User: The target is a dual OB-containing domain-containing protein from Gammaproteobacteria, possibly just one domain of it: MPSVQIVILAKSVKHGEHCVAGKCISTRRWYRPVSNLAGAELNHNQVMYRNIHGTYSVRPLQKIQMSFLQHAPLIHQPDNYLIDGIMWQQKYKINLDELD

The starting binder is a nanobody: QVQLVESGGGLVQAGGSLRLSCAASGYTSSIAFMGWYRQAPGKERELVAGILYGNGKLYYADSVKGRFTISRDNAKNTVYLQMNSLKPEDTAVYYCAARLYDDISTMYWGQGTQVTVSS

Predicted complex (target, then binder):
């Protein structure tokens, strides 16, 4: 059940369905979150993230922590990952080496 | 500190049943997910069954659907895996896992319990 930090590179909304995709920061692999094994897109509540200020929908170029149940590839969509229903997160970490 | 303690593993003949338990303690944030993974020798660890605490939705791997049932206690800090109609292919170390809402980058793991299904 992977948990990865993704830079959001694509977001669209069509007829209430949300398509989100991005690249893992460390591996540079593509991740496309889906709501079922057939590759269904996400609803509004499934593209939300939380930070210290509140809850918001993801936007391009944000760095977002996501967790998934499993890799869920289709022939034409090899980067699909099944969401686990847990709200995504945006966290800021202070590197201790940056504090003198 | 978060601790997960598994119990209920053992040796059983094919067609038999076992019930695994996992008790979570030491968490300071709400549980978002609890579930069971297994790892057979030479294979990757795989998700077997899980409970998503936000909506109570259950997940089962295709290989165990209809044979295994995941449940939790009223306090929601203990999960159970009822394993029926066991097959030799179910032989593995079974790990309890939990994810908390405060940091979804972290999965907490139990120590594992051996399940061996003899033919």
């Amino acid at each position: 059940m992977p948990s990865v930090q993704i830079v959001i590179l694509a977001k669209s909304v069509k007829h209430g369905e949300h398509c989100v995709a991005g690249k893992c920061i460390s591996t540079r692999r593509w991740y496309r979150p889906v709501s079922n094994l057939a590759g269904a897109e996400l609803n509004h509540n499934q593209v939300m993230y939380r930070n210290i200020h509140g809850t918001y929908s993801v936007r391009p170029l944000q760095k977002i922590q996501m967790s998934f149940l499993q890799h869920a590839p289709l022939i034409h969509q090899p980067d699909n990952y099944l969401i686990d229903g847990i709200m995504w997160q945006q966290k800021y970490k202070i590197n201790l080496d940056e504090l003198d | 500190q978060v601790q997960l303690v598994e119990s209920g593993g053992g040796l059983v003949q094919a067609g038999g049943s076992l019930r695994l338990s996992c008790a979570a303690s030491g968490y300071t944030s709400s549980i978002a997910f609890m579930g069971w993974y297994r790892q057979a020798p030479g294979k990757e660890r795989e998700l077997v069954a899980g409970i998503l605490y936000g909506n109570g939705k259950l997940y089962y791997a295709d290989s165990v659907k209809g044979r295994f049932t995941i449940s939790r206690d009223n306090a929601k800090n203990t999960v159970y895996l009822q394993m029926n109609s066991l097959k030799p292919e179910d032989t593995a170390v079974y790990y309890c896992a939990a994810r908390l809402y405060d940091d979804i980058s972290t999965m907490y793991w139990g120590q594992g319990t051996q399940v061996t299904v003899s033919s």

Where do they meet?

Model: The site spans the target's N-terminus, the stretch from Gln65 to Gln70, and the region from Leu82 to Gln89. Numbering is sequential along each chain, without an antibody scheme. All structures and outcomes here are computed predictions, not laboratory measurements.

The binder's CDR3 loop supplies much of the contact, including a salt bridge from Arg99 to target Asp84 and packing by Ile104 around target Gln65 and Gln89. CDR1, CDR2 and the framework contribute too. All mutations are in the binder, and each variant is compared with the running best, initially the starting design.

User: What does Arg99Ile do?

Model: The modelled interface deteriorates sharply. Arg99 lies against target Met1 and Ser67 while pairing with Asp84. Isoleucine is short, branched and uncharged, and the variant has no reliable docking position. Losing the salt bridge is a plausible cause.

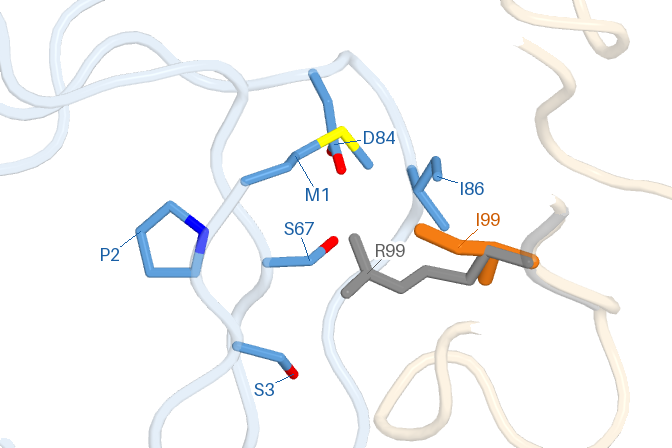
Arg99Ile overlaid on the starting pose near target Met1, Ser67 and Asp84, with the old side chain gray, the new one orange and target residues blue. Only one of the repeated predictions is pictured each time, with dashes for its possible hydrogen bonds; only those that persist from model to model count as bonds in the text.

User: And Tyr101Pro, also in CDR3?

Model: Predicted binding is essentially unchanged. The tyrosine's contact with target Ile86 disappears, but the backbone hydrogen bonds to target Arg50 and Gln89 survive with proline. The aromatic ring seems dispensable.

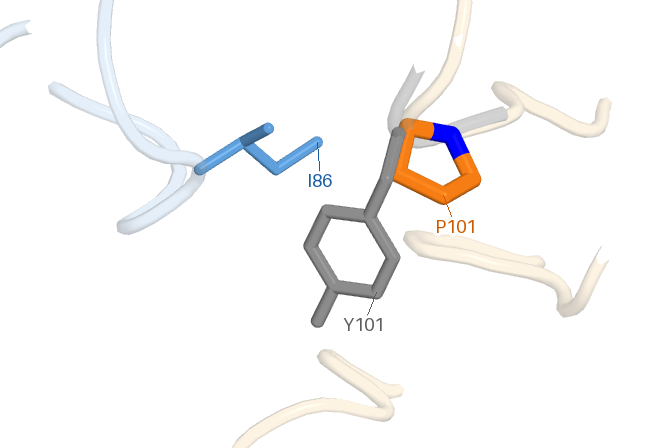
Tyr101Pro beside target Ile86.

User: How does Asp103Leu fare?

Model: It comes out about level. This CDR3 aspartate only grazes target Gln89 and Lys91, whereas leucine rests against Gln65 and Gln89. The pose shifts, bringing binder Phe33, Tyr37 and Leu47 into new contacts with target Leu69 and Gln70. Meanwhile, binder Phe33 and Arg99 leave target Met1, and binder Tyr101 loses its bond to target Gln89. These gains and losses may cancel.

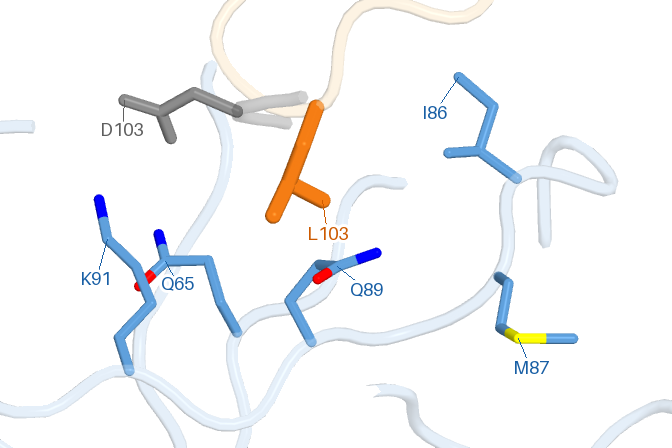
Asp103Leu near target Gln65, Gln89 and Lys91.

User: What about Arg99Tyr?

Model: This is a far poorer predicted binder, with no convincing placement on the target. Tyrosine offers bulk and a hydrogen-bonding hydroxyl, but it cannot reproduce arginine's charge pairing with target Asp84.

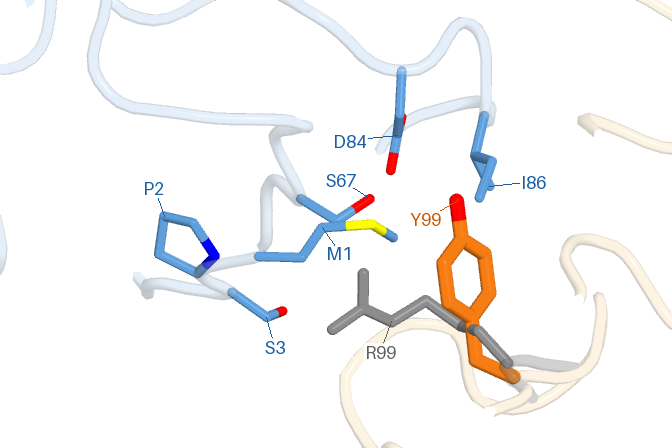
Arg99Tyr overlaid on the starting pose near target Met1, Ser67 and Asp84.

User: And Arg99Met?

Model: The variant is predicted to bind much more weakly, and its pose is uncertain. Methionine resembles the flexible, nonpolar stem of arginine without the charged tip. That suggests a chain able to lie along target Met1 and Ser67 is not enough.

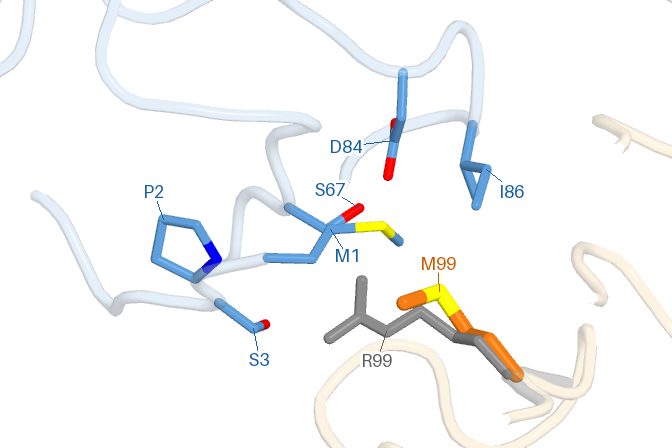
Arg99Met overlaid on the starting pose near target Met1, Ser67 and Asp84.

User: What happens with Leu52Ile in CDR2?

Model: The modelled interface holds steady. Isoleucine sits against target Asp84 just as leucine does. The two are equally sized and nonpolar, so moving the branch point appears to matter little.

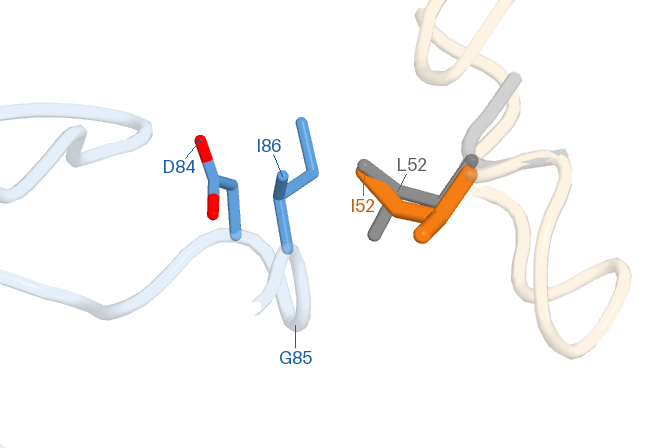
Leu52Ile beside target Asp84, Gly85 and Ile86.

User: What does Tyr101Asp do?

Model: It makes no appreciable difference to the prediction. Aspartate gives up the packing on target Ile86 and keeps the backbone bonds to target Arg50 and Gln89. Main-chain bonds need no particular side chain, which may explain why even a negative charge is tolerated.

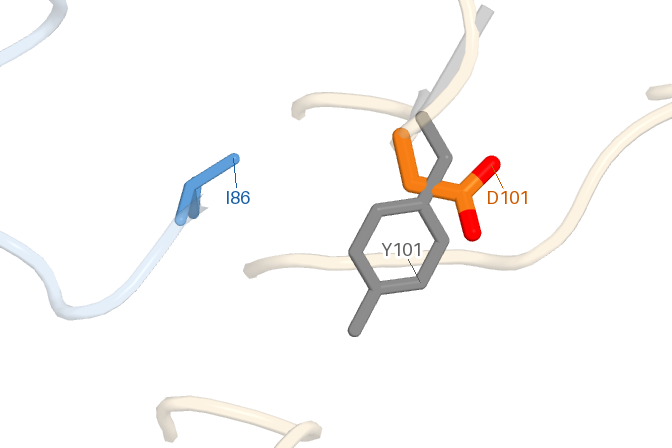
Tyr101Asp beside target Ile86.

User: And Leu52Phe?

Model: Predicted binding weakens greatly. Leucine fits against target Asp84, but with phenylalanine no dependable pose emerges. Since isoleucine is accepted, the likely problem is a large, rigid ring crowding the area around the salt bridge.

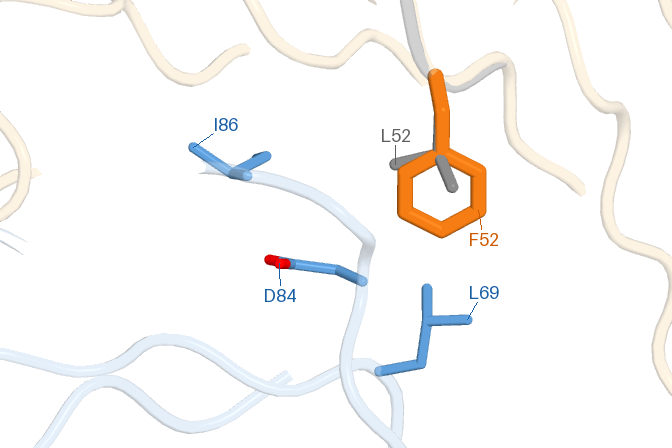
Leu52Phe overlaid on the starting pose near target Leu69, Asp84 and Ile86.

User: How about Phe33Leu in CDR1?

Model: Predicted binding stays much the same. Phenylalanine touches target Met1, while the smaller leucine meets Leu69 and Asp84. Binder Tyr37 and Arg99 gain hydrogen bonds to the target backbone at Leu69 and Phe68, respectively, and binder Leu52 moves from target Asp84 to Gly85. Either hydrophobic residue seems workable.

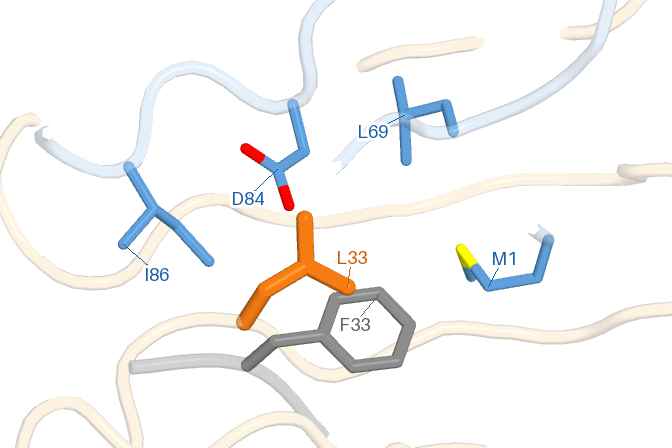
Phe33Leu among target Met1, Leu69, Asp84 and Ile86.

User: And its neighbour, with Ala32Phe?

Model: That gives a much poorer predicted binder, lacking a trustworthy pose. Alanine's methyl group rests directly on target Ile86. Phenylalanine would suit that nonpolar partner chemically, but there is probably no room for it.

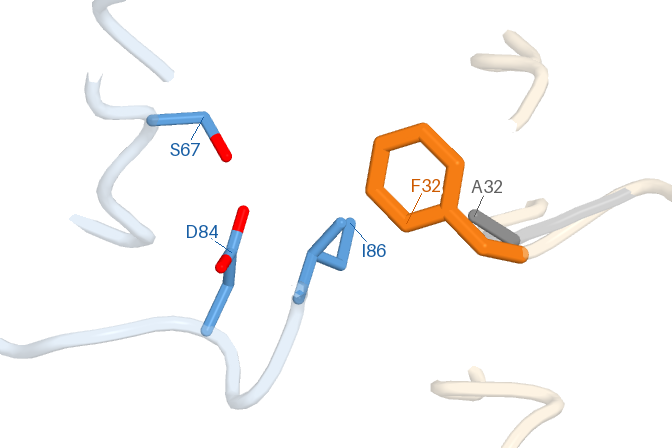
Ala32Phe overlaid on the starting pose near target Ser67, Asp84 and Ile86.

User: What comes of Tyr101Ser?

Model: The modelled interface is neither better nor worse overall. Serine retains the backbone bond to target Gln89 but loses the one to Arg50 and the packing on Ile86. Binder Arg99 also leaves target Met1. Apparently none of those lost contacts is essential.

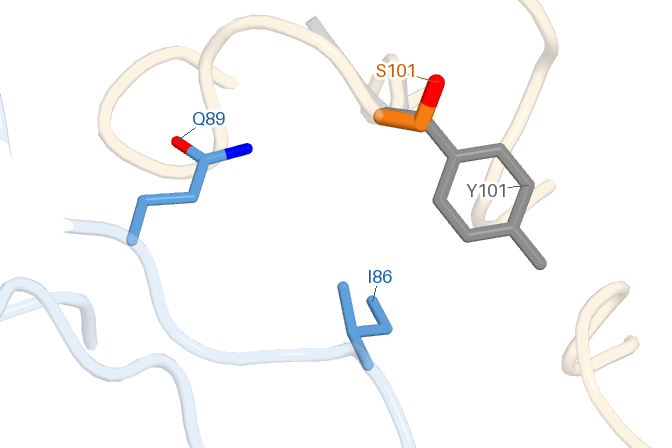
Tyr101Ser near target Ile86 and Gln89.

User: What about Leu52Pro?

Model: The variant is predicted to bind more weakly. Proline touches target Gly85 instead of Asp84, and binder Phe33 picks up target Leu69 and Ile86. Despite those additions, proline may cover Asp84 less well than leucine or isoleucine, or its constrained backbone may distort CDR2.

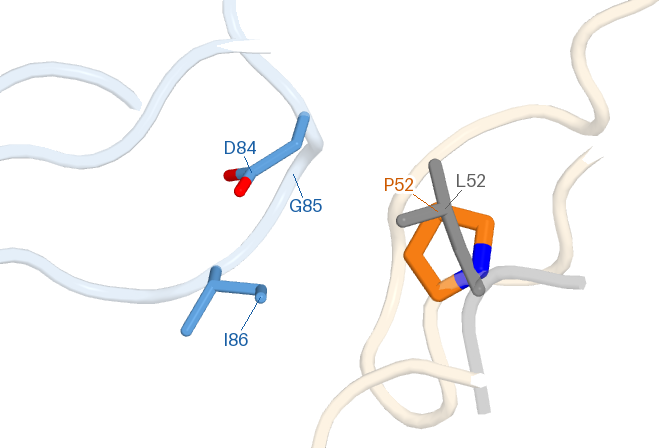
Leu52Pro beside target Asp84, Gly85 and Ile86.

User: And Arg99His?

Model: The modelled interface deteriorates severely, leaving no credible pose. Histidine is shorter than arginine and mostly uncharged at neutral pH, so it is probably a poor partner for target Asp84. The starting design remains the running best.

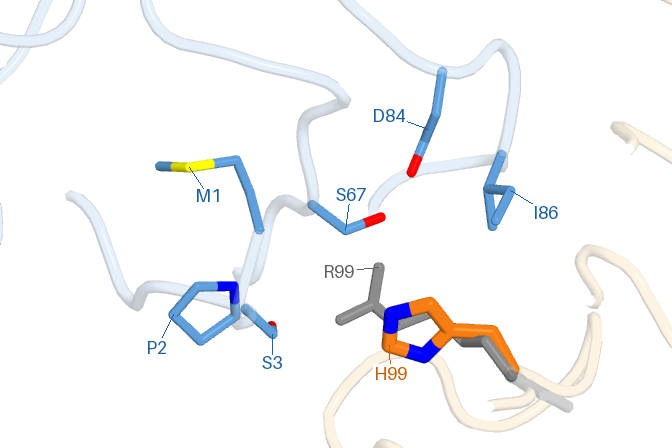
Arg99His near target Met1, Ser67 and Asp84.

User: What does Ser105Val do in CDR3?

Model: The modelled interface improves, and this variant becomes the running best. Serine packs against target Gln65, whereas valine only brushes Ser3 and Gln65. Elsewhere, binder Phe33 moves from target Met1 to Leu69, binder Tyr37 bonds to the backbone of target Leu69, and the backbone of binder Leu47 bonds to target Gln70. Binder Arg99 loses its packing on target Met1, and binder Tyr101 its bond to target Gln89.

Much the same rearrangement accompanies Asp103Leu without benefit, so the contacts do not fully explain the gain.

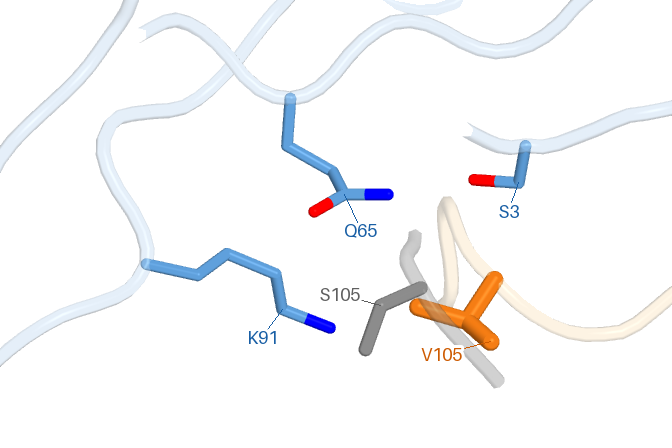
Ser105Val near target Ser3, Gln65 and Lys91.

User: With Val105 in place, how does Tyr101Ala fare?

Model: It is about as good a predicted binder. Tyr101 has no persistent target contact in the running best, and alanine only skims target Ile86. There seems to be little to lose, and tyrosine stays.

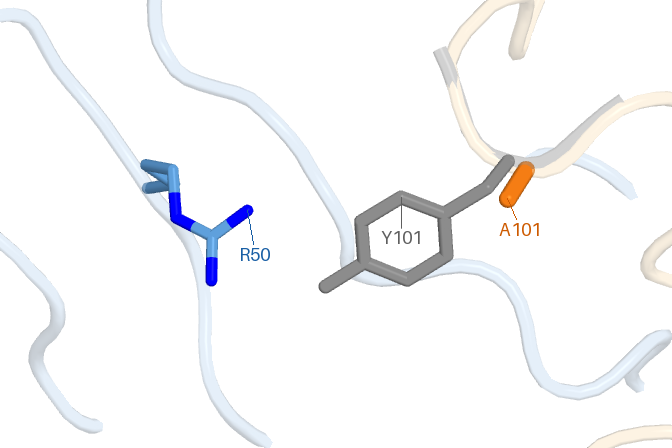
Tyr101Ala with target Arg50.

User: And Arg99Lys?

Model: This variant is predicted to bind more tightly, so Lys99 joins Val105 in the running best. By this stage arginine bonds to the target backbone at Met1 and Phe68, lies against Ser67 and Ile86, and pairs with Asp84. Lysine keeps the salt bridge and packs on Asp84 and Ile86, giving up the rest. Binder Tyr37 and Leu47 lose packing on target Met1 and Leu69, respectively, and binder Ile104 loses a backbone bond to target Ser3.

Lysine alone among the replacements preserves a full positive charge, which suggests that charge is the key requirement. Why it surpasses arginine is unclear from the contacts.

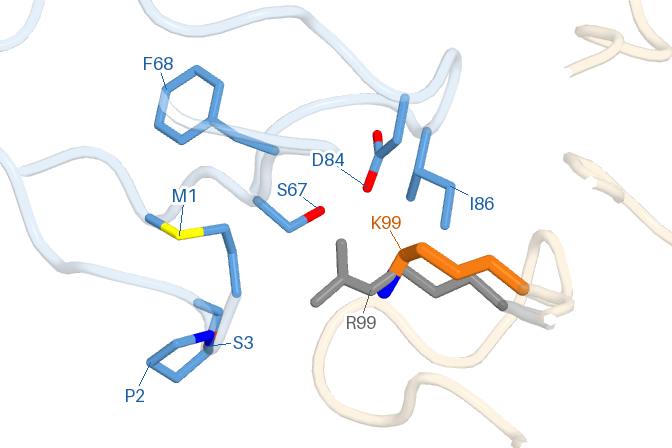
Arg99Lys near target Met1, Ser67, Phe68, Asp84 and Ile86.

User: What happens with Val105Asp?

Model: It yields a better predicted binder, and Asp105 is carried forward with Lys99. Where valine only grazes the target, aspartate hydrogen-bonds to both the backbone and side chain of target Ser3. A compact carboxylate is well suited to accepting such bonds, which may anchor this end of CDR3.

Binder Leu52 also gains target Gly85, binder Tyr59 bonds to the backbone of target Ile83, and binder Tyr101 returns to target Ile86. Binder Ile104 withdraws from target Gln65, Met66 and Ser67.

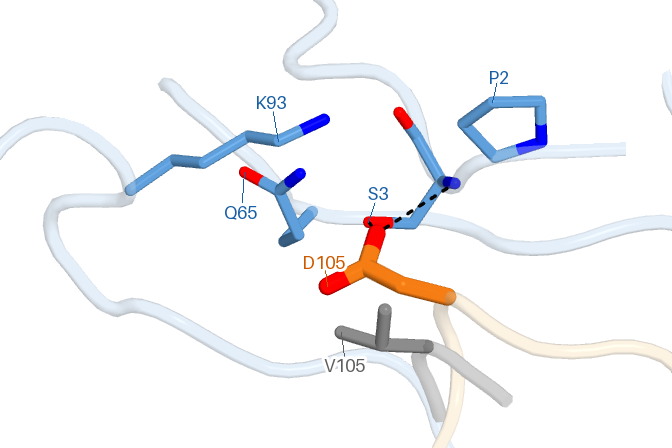
Val105Asp near target Pro2, Ser3, Gln65 and Lys93.

User: And Asp105Tyr?

Model: Predicted binding falls steeply. Tyrosine leans on target Ser3 and Gln65 but makes neither of aspartate's hydrogen bonds. Binder Tyr59 loses its bond to target Ile83, and binder Tyr101 and Ile104 lose their packing on target Ile86 and Ser3, respectively. The ring's bulk may unsettle the loop as well as removing its polar anchor, so Asp105 stays.

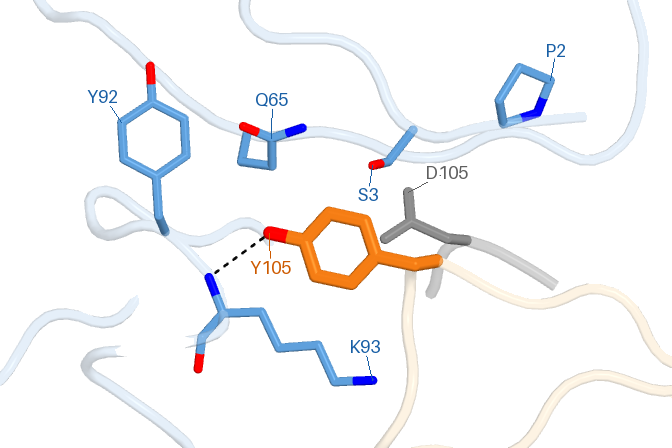
Asp105Tyr near target Ser3, Gln65, Tyr92 and Lys93.

User: Which design is best overall?

Model: The one carrying Arg99Lys/Ser105Asp relative to the start. It is a far better predicted binder, with a confidently modelled interface: QVQLVESGGGLVQAGGSLRLSCAASGYTSSIAFMGWYRQAPGKERELVAGILYGNGKLYYADSVKGRFTISRDNAKNTVYLQMNSLKPEDTAVYYCAAKLYDDIDTMYWGQGTQVTVSS

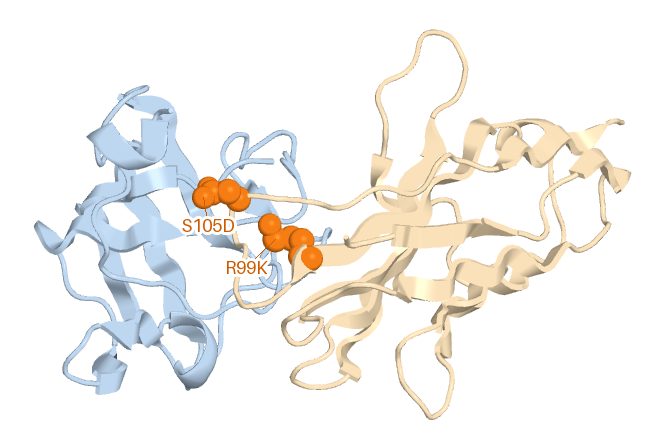
The final complex, with the target pale blue, the binder pale orange and side chains that differ from the start as orange spheres.

User: What does this target want from a binder?

Model: The predictions favor two polar anchors: a long, positively charged side chain at binder position 99, preferably lysine, facing target Asp84, and a compact hydrogen-bond acceptor at 105, aspartate being the best tried, facing target Ser3.

Around these, they favor close-fitting nonpolar residues: alanine at binder position 32 against target Ile86, leucine or isoleucine at 52 against target Asp84, and phenylalanine or leucine at 33 against target Leu69. In the final model, binder Tyr59 and Met107 also cover target Leu69, and binder Ile104 rests on target Ser3 and Ile86. Binder Tyr37, Leu47 and Tyr59 supply hydrogen bonds to target Leu69, Gln70 and Ile83, respectively. The preferences of these supporting positions remain untested.

Binder position 101 accepts every substitution tried, and 103 takes leucine as readily as aspartate. The predictions argue against removing the charge at 99, putting proline at 52, or placing bulky aromatic rings at 32, 52 or 105.